The target is a cupin type-2 domain-containing protein from Desulfitibacter.

Target sequence: MVKTVDIKNVEWRPHPNPKCVKTYLKPLLTPADDPNLRTALMKIEPGGIIPAHTHETLEFFYFLEGEGIMTKGKVEEKAVPGQGVNVPLGITHGLKNETLYDLVFLSCFAPGNK

Starting binder sequence: SKDEEYYEVLMGLAERLEREARGKGVDPAFFDRLKRAIRRARRERRPRRALRAVARRAMRELEEIIRTSGPRTARAAERVLLGLEDFLTFAFS

Structure prediction before any mutation:
Amino acid sequence: MVKTVDIKNVEWRPHPNPKCVKTYLKPLLTPADDPNLRTALMKIEPGGIIPAHTHETLEFFYFLEGEGIMTKGKVEEKAVPGQGVNVPLGITHGLKNETLYDLVFLSCFAPGNK
Amino acid sequence: SKDEEYYEVLMGLAERLEREARGKGVDPAFFDRLKRAIRRARRERRPRRALRAVARRAMRELEEIIRTSGPRTARAAERVLLGLEDFLTFAFS
């Protein structure tokens, strides 16, 4: 089914994982639309964090507004608008916003083996 | 462990959704049943699979609640349903 999502018509919802602080999402593609891809626009407010973690999905992030610090394995890198970052299966990653401005990014997740 | 992390996230979410739905018409017994099911699923042979199944079953119950309730209760039930859908889609991303 072809669909258009206008993010002005989608509400920010708190991230469902309570360990993610001051983090919100707007779903774009979900399994109801396409079983192979999940996407959301995400926002981390000043002081917010997605703690470092691993999981069983492939991930790609594209940064749109603001700046943050991304953990990639054992290193930290500055996240800035225009960067696209992939996260292979099993790689520890996290993201934090120590700035005074919202960090906004597109998140894409591909279902791997469970 | 990853199994324990899934349990903690879903239980924490259920507690948040219960608080947000308080006084808005969704029967408190729904949340009691949901939390009991989460605790049982924690002890299953394949806990992450069982926890996801609990979330999906709760969503089907909420769909029925939405269809059979007045507008205030239906809106509250829809918010709970969307929270569970977000868990299944995005919680470990």

All structures and outcomes here come from computational predictions of the binding interface, not from measurements.

R to E at position 16 of the binder, with S to A at position 93, is predicted to be unfavorable for binding. Binder R16, in helix 1, lies against target P14 and hydrogen bonds to the backbone of target H15, whereas the shorter, acidic glutamate finds no lasting partner. The terminal residue 93 touches target F109 either way, and binder R48 loses its salt bridge to target E56. The lost contacts at position 16 are a plausible cause. The starting design remains the parent, meaning the best design so far, which is replaced only when a variant improves on it.

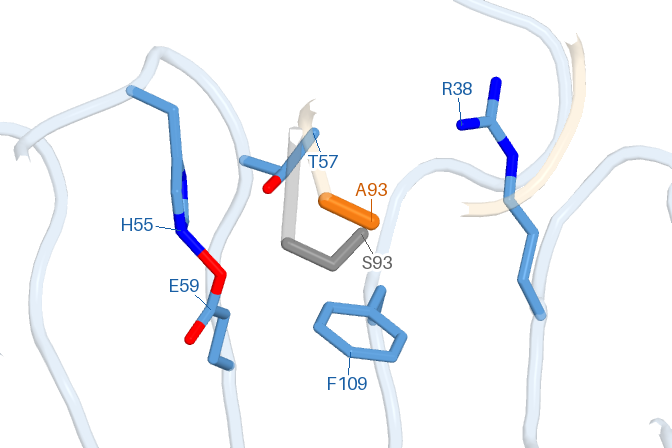
S to A at binder position 93, with the old side chain in gray, the new one in orange, and target R38, H55, T57, E59 and F109 in blue. Dashes in these pictures mark polar contacts in a single prediction; the text follows the consensus of the predictions, so the two can differ.

The variant with R to L at position 48 and F to Y at position 87, modelled with the target, seems no different as a binder. Leucine removes the salt bridge from helix 3 to target E56, while either ring at position 87 in helix 4 only grazes target P16. That salt bridge appears dispensable. Neither mutation is kept.

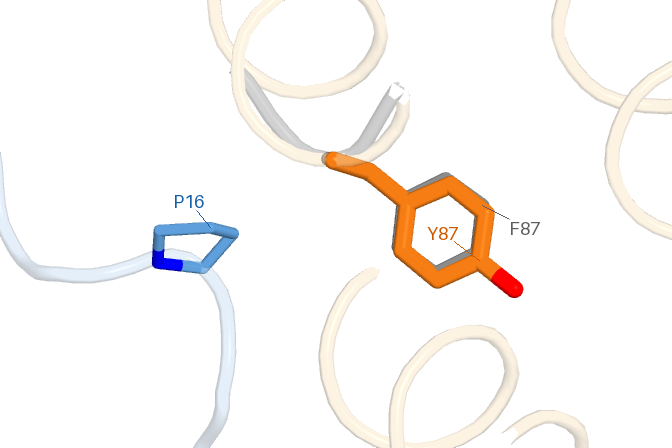
F to Y at binder position 87, beside target P16.

Computationally, the binder carrying G to K at position 83 and F to L at position 90 binds far less favorably than the parent. In the parent, G83 in helix 4 brushes target P16, and F90 in the terminal loop rests on a largely nonpolar strand surface formed by target L25, P27, T39, A40 and F109. The variant cannot be placed reliably on the target, so its contacts are unknown. Leucine may cover that surface poorly, or lysine may crowd target P16.

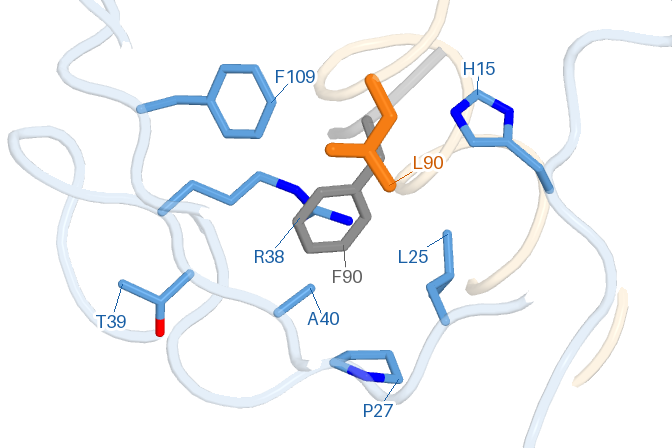
F to L at binder position 90, among target H15, L25, P27, R38, T39, A40 and F109.

For R to T at position 52 with A to P at position 91, the prediction is favorable. Position 52, in helix 3, has no stable target contact before or after. In the terminal loop, A91 sits against target P16, whereas proline only skims target H15 and N17, and neighboring binder F90 gains contact with target R38. Proline restricts the backbone and may hold the loop in a useful shape, though its effect is not isolated. Both mutations pass into the new parent.

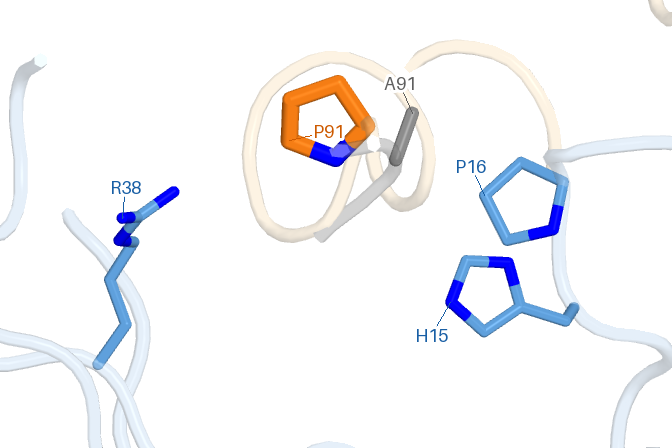
A to P at binder position 91, with target H15, P16 and R38.

The variant with E to S at position 44, E to R at position 78 and T to I at position 89 is, in the modelled complex, seemingly a stronger binder. Positions 44 and 78 have no lasting target contact in either form. At the end of helix 4, I89 keeps threonine's contacts with target T30, P31 and R38 and adds a backbone hydrogen bond to that arginine. Its nonpolar side chain may better suit the proline ring and the arginine's hydrocarbon stem. Binder S93 also gains a hydrogen bond to target H15, contact with target I50 and a backbone hydrogen bond to target H53. All three mutations are carried forward.

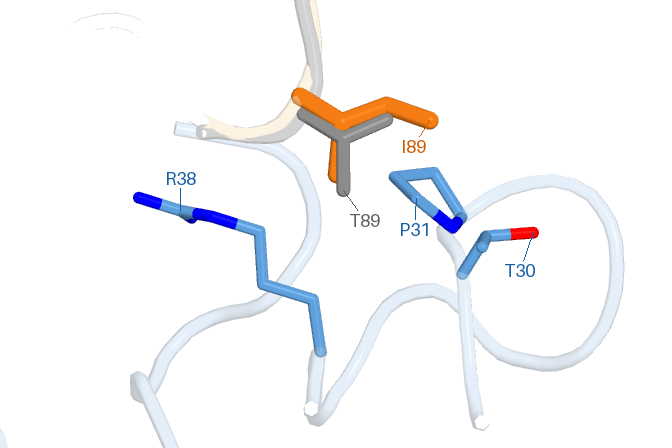
T to I at binder position 89, beside target T30, P31 and R38.

By computation, the binder with R to E at position 79, I to T at position 89 and F to I at position 92 compares unfavorably with the parent. Position 79 has no steady partner either way, and threonine retains the contacts of I89. Binder F92 lightly touches target H15, N17, H53, H55 and F109, while I92 settles against target H53 and makes a backbone hydrogen bond to target N17. Binder S93 gains contact with target H53 but loses target I50 and its backbone bond to target H93, suggesting a less suitable seating of the tail.

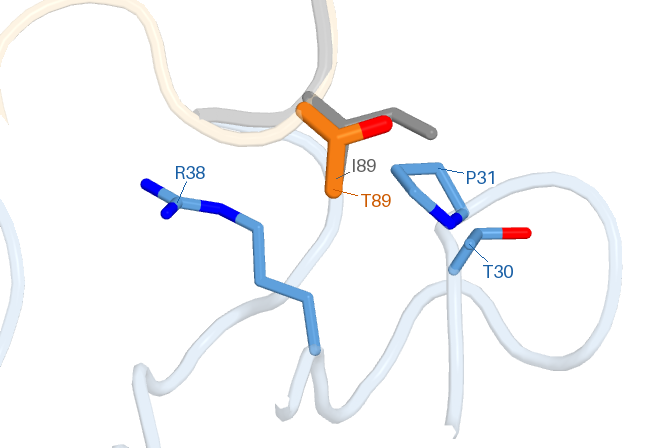
I to T at binder position 89, with target T30, P31 and R38.

L to E at position 13 together with F to W at position 90 has an unfavorable predicted effect. E13 in helix 1 still meets target P16, but puts a charge beside a nonpolar ring. The larger W90 reaches target M42 and gives up target P27. Despite some new contacts elsewhere, binder I89 no longer packs against target R38, and binder E8 loses its salt bridge to target K19. Either the charge or the bulk could be responsible.

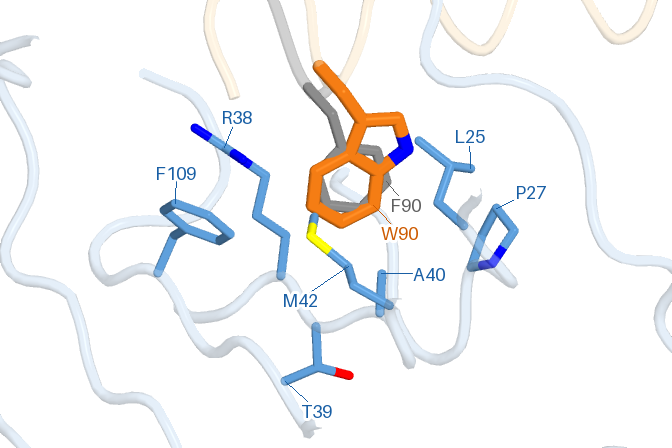
F to W at binder position 90, among target L25, P27, R38, T39, A40, M42 and F109.

Modelled on the target, the variant with I to T at position 89 and F to P at position 92 appears to be a much weaker binder. Here T89 keeps target P31 and R38 but loses target T30 and the backbone hydrogen bond. P92 only grazes target N17 and H55, and binder S93 loses its hydrogen bond to target H15. A second proline directly after binder P91 may constrain the tail too tightly.

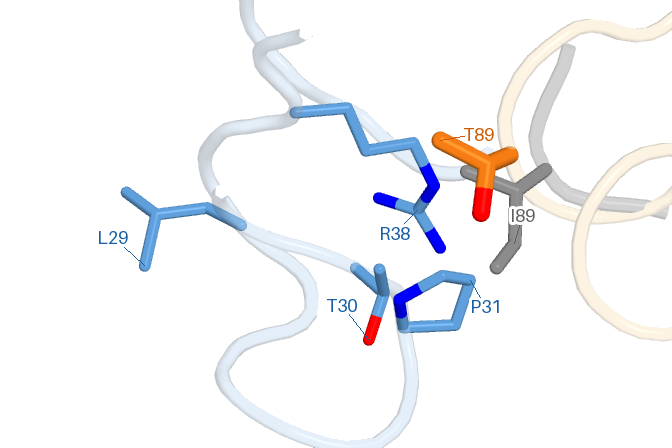
I to T at binder position 89, near target L29, T30, P31 and R38.

Computationally, the binder carrying K to R at position 2 and F to L at position 92 binds far less favorably than the parent. In helix 1, R2 keeps lysine's hydrogen bond to the backbone of target T54 and engages that residue further, but leaves target H55. L92 retains only faint contact with target H53 and H55. Binder F90 loses target R38, and binder S93 loses target I50 and its hydrogen bond to target H15. The ring of F92 may help position its neighbors despite touching the target so lightly.

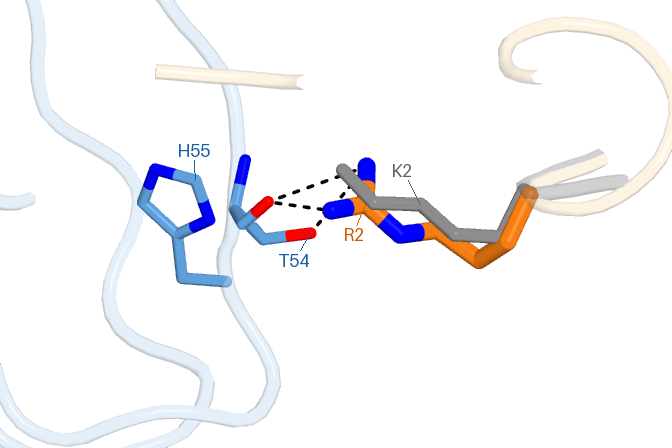
K to R at binder position 2, beside target T54 and H55.

For L to Y at position 13 with I to D at position 89, the prediction is strongly unfavorable. In the parent, L13 meets target P16 and I89 meets target T30, P31 and R38, but the variant yields no dependable arrangement to compare. Although aspartate could in principle pair with target R38, it offers little nonpolar surface, and tyrosine may be too bulky beside target P16.

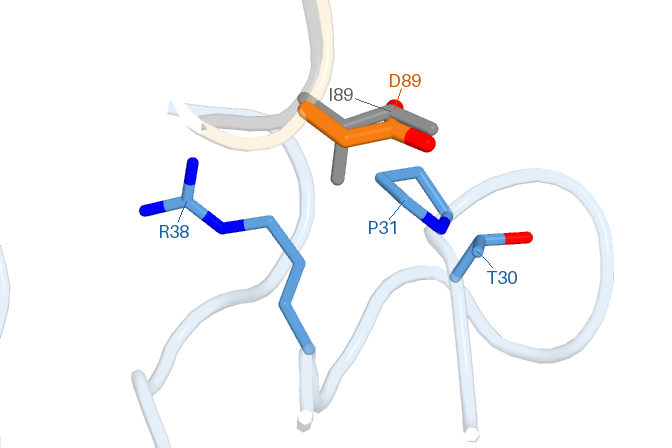
I to D at binder position 89, with target T30, P31 and R38.

The variant with D to E at position 86 and I to F at position 89, modelled with the target, seems a far weaker binder. The parent's D86, in helix 4, forms a salt bridge with target R13 and rests against target P16, about one turn from I89. The mutations preserve charge and nonpolar character respectively, yet no trustworthy complex emerges. Both enlarge the side chain, so this face of the helix may have little spare room.

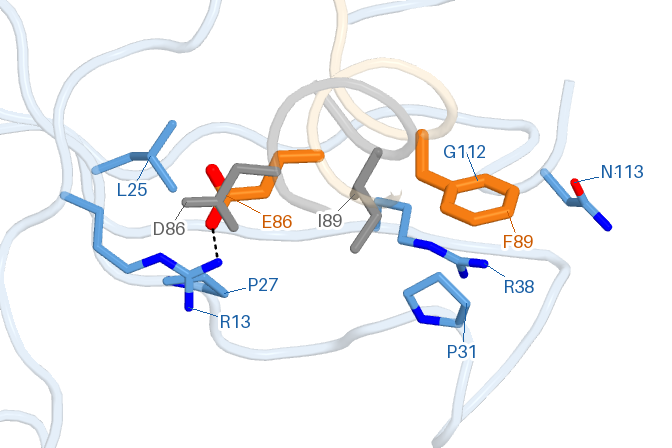
I to F at binder position 89 and D to E at position 86, with target residues including R13, L25, P27, P31 and R38.

By computation, the binder with K to Y at position 2 and S to T at position 93 binds comparably to the parent. Y2 lies against target H55 and E56 and lacks the hydrogen bond to target T54. T93 preserves a hydroxyl, the hydrogen bond to target H15 and the backbone bond to target H93. It keeps target I50 and reaches target M42, F61 and F109, but loses the backbone bond to target H53. Gains and losses may cancel, and the parent stays.

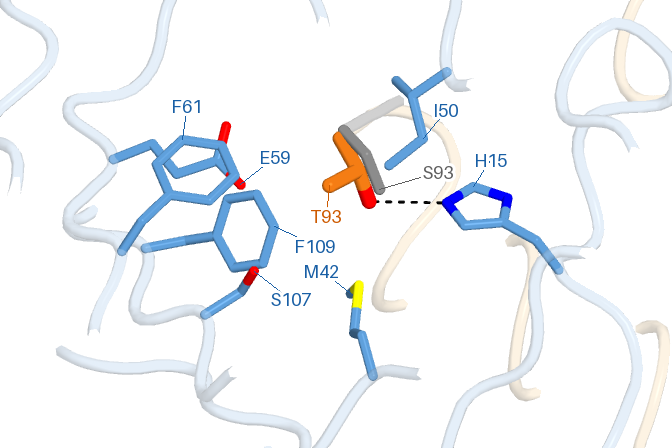
S to T at binder position 93, among target H15, M42, I50, E59, F61, S107 and F109.

L to E at position 13, D to P at position 86 and F to L at position 90 are together predicted to be highly unfavorable. With no reliable placement of the variant, only the parent's contacts offer clues. Proline removes the charge that pairs with target R13 and may distort helix 4, glutamate brings charge toward target P16, and leucine takes the aromatic ring off the target's strand surface.

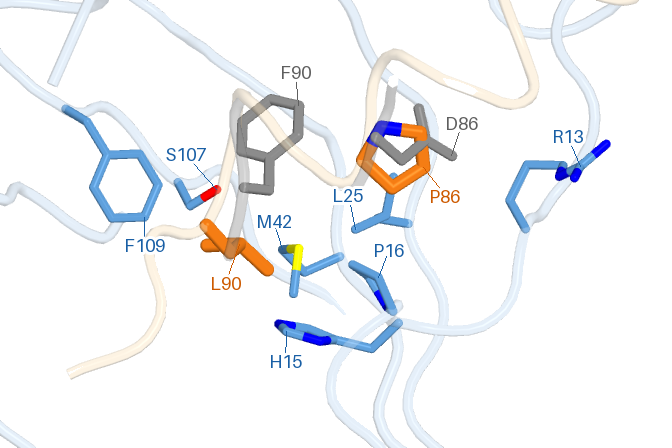
F to L at binder position 90 and D to P at position 86, with target residues including R13, P16, L25 and F109.

In the modelled complex, the variant with E to R at position 8, V to Y at position 9 and I to A at position 89 looks a much weaker binder. Reversing the charge at position 8 removes the salt bridge to target K19. Y9 adds target P16 to valine's contact with target N17, while the small A89 keeps only target P31. The whole binder shifts, and its K2 and R16 trade their old contacts for new ones. Weaker anchoring at positions 8 and 89, or extra bulk at position 9, could drive that movement.

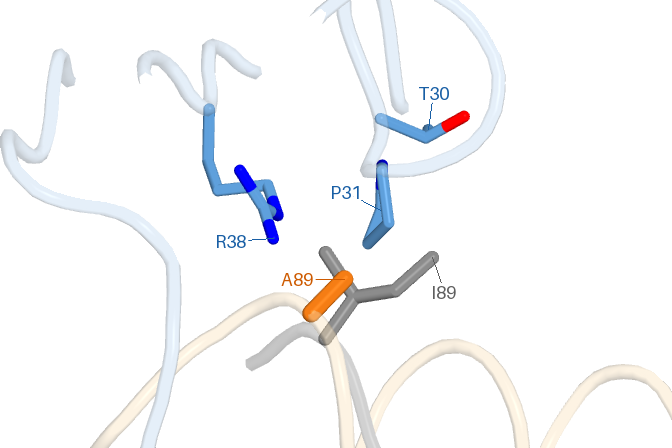
I to A at binder position 89, beside target T30, P31 and R38.

Computationally, the binder carrying L to E at position 82 and D to E at position 86 fares far worse than the parent. Both glutamates in helix 4 form salt bridges with target R13, where L82 offers only nonpolar contact, and E86 still touches target P16. Farther away, binder K2 loses target H55 and binder S93 loses target I50. The local contacts do not explain so large a drop, though partly burying two neighboring acids may be costly.

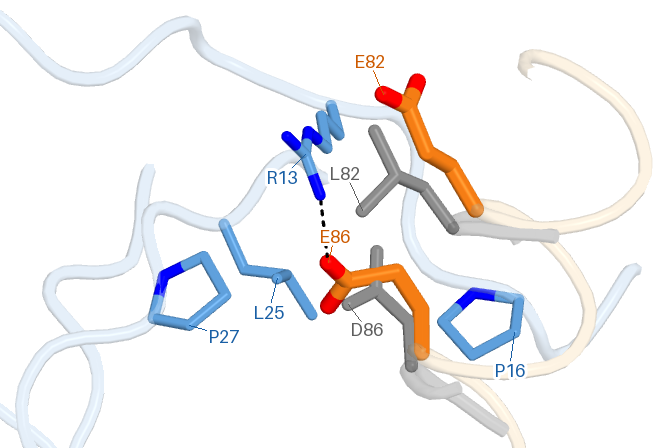
D to E at binder position 86 and L to E at position 82, with target R13, P16, L25 and P27.

For L to E at position 82 with S to I at position 93, the predicted effect is strongly unfavorable. E82 stays against target R13, here without a salt bridge. I93 contacts target K19, C20, I50, P51 and H53, but has no hydroxyl to bond with target H15 and also loses the backbone bond to target H93. Binder K2 and E8 lose their contacts as well. The broader packing apparently cannot make up for the missing polar interactions or the change at position 82.

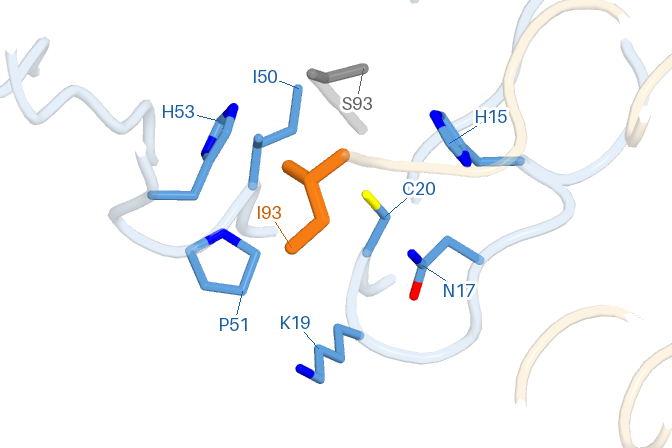
S to I at binder position 93, among target H15, N17, K19, C20, I50, P51 and H53.

The variant with E to D at position 8, R to Y at position 16 and P to G at position 91 is, as modelled, seemingly a far weaker binder. D8 loses the salt bridge to target K19, presumably because it is too short. Y16 keeps arginine's contact with target P14, and G91, like proline, only skims the target loop around H15 and N17. Binder S93 loses target I50 and its hydrogen bond to target H15, which would fit a tail loosened by glycine.

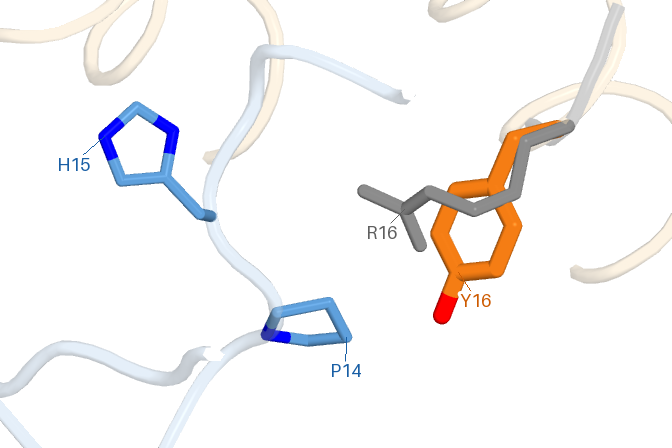
R to Y at binder position 16, beside target P14 and H15.

By computation, the binder with L to F at position 13, G to Q at position 83 and F to L at position 92 binds much less favorably than the parent. Its position on the target is too uncertain to assign contacts. The parent's L13 and G83 both border target P16, so larger residues may crowd that ring, while leucine at position 92 may support the tail less well than phenylalanine.

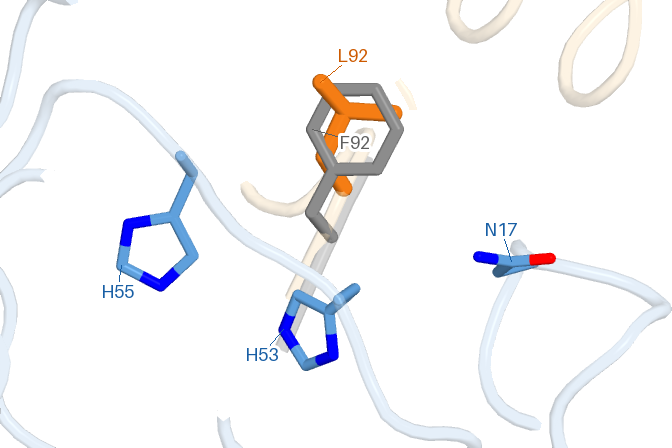
F to L at binder position 92, near target N17, H53 and H55.

G to R at position 12 with L to A at position 13 is predicted to be very unfavorable. In helix 1, R12 lies against target P18, which glycine hardly reaches, but A13 loses leucine's contact with target P16. Binder E8 also parts from target K19, and binder K2 from target H55. The new contact seems a poor exchange for these, and neither mutation is kept.

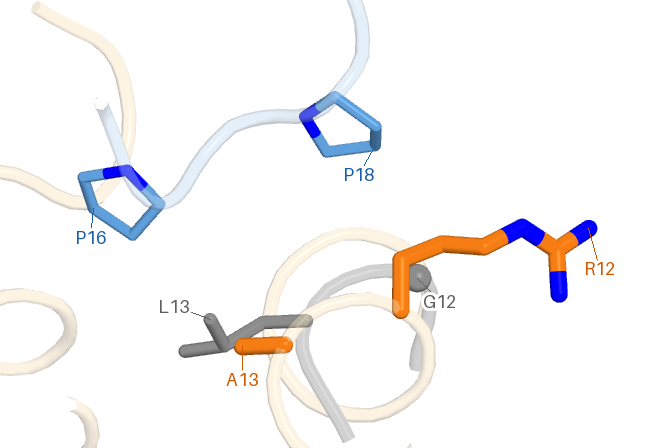
G to R at binder position 12 and L to A at position 13, with target P16 and P18.

The best design overall carries E to S at position 44, R to T at position 52, E to R at position 78, T to I at position 89 and A to P at position 91. It is predicted to bind far better than the starting design, and its interface is modelled with confidence.

Final binder sequence: SKDEEYYEVLMGLAERLEREARGKGVDPAFFDRLKRAIRRARRSRRPRRALTAVARRAMRELEEIIRTSGPRTARAARRVLLGLEDFLIFPFS

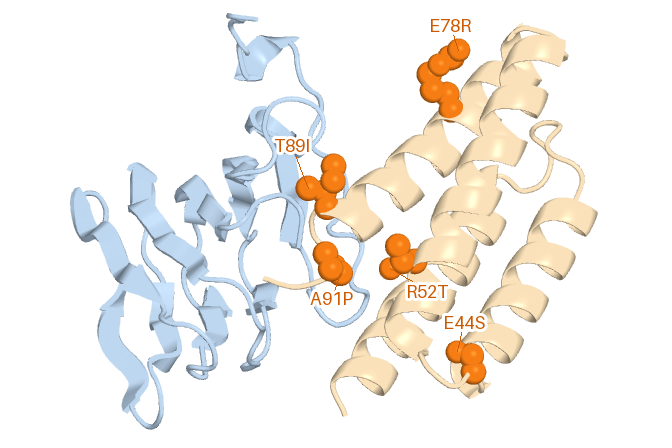
The final complex, with the target in pale blue, the binder in pale orange and the side chains that differ from the start as orange spheres.

Because every variant combines mutations, preferences at single positions are inferences. The predictions favor a nonpolar anchor where helix 4 meets the tail, with binder I89 against target T30, P31 and R38, and binder F90 over target L25, P27, R38, T39, A40 and F109. They favor proline at position 91 and phenylalanine at position 92, probably to shape the tail, and a small hydroxyl residue at position 93 that hydrogen bonds to target H15. Serine fills that role, and threonine appears tolerated.

Along the target loop from R13 to K19, the favored binder residues are L82 and D86 against target R13, R16 against target P14, a medium-sized nonpolar L13 against target P16, V9 against target N17, and E8, long enough to pair with target K19. Binder K2 adds contacts with target T54 and H55, though tyrosine seems tolerated there.

The predictions argue against smaller, polar or aromatic replacements at position 89, leucine or tryptophan at position 90, and replacing the ring at position 92. They also disfavor variants with an acid at position 13 or 82, bulk at position 83, or glutamate or proline at position 86. Above all, they favor keeping the anchor and the tail's hydrogen bonds in place over adding contacts elsewhere.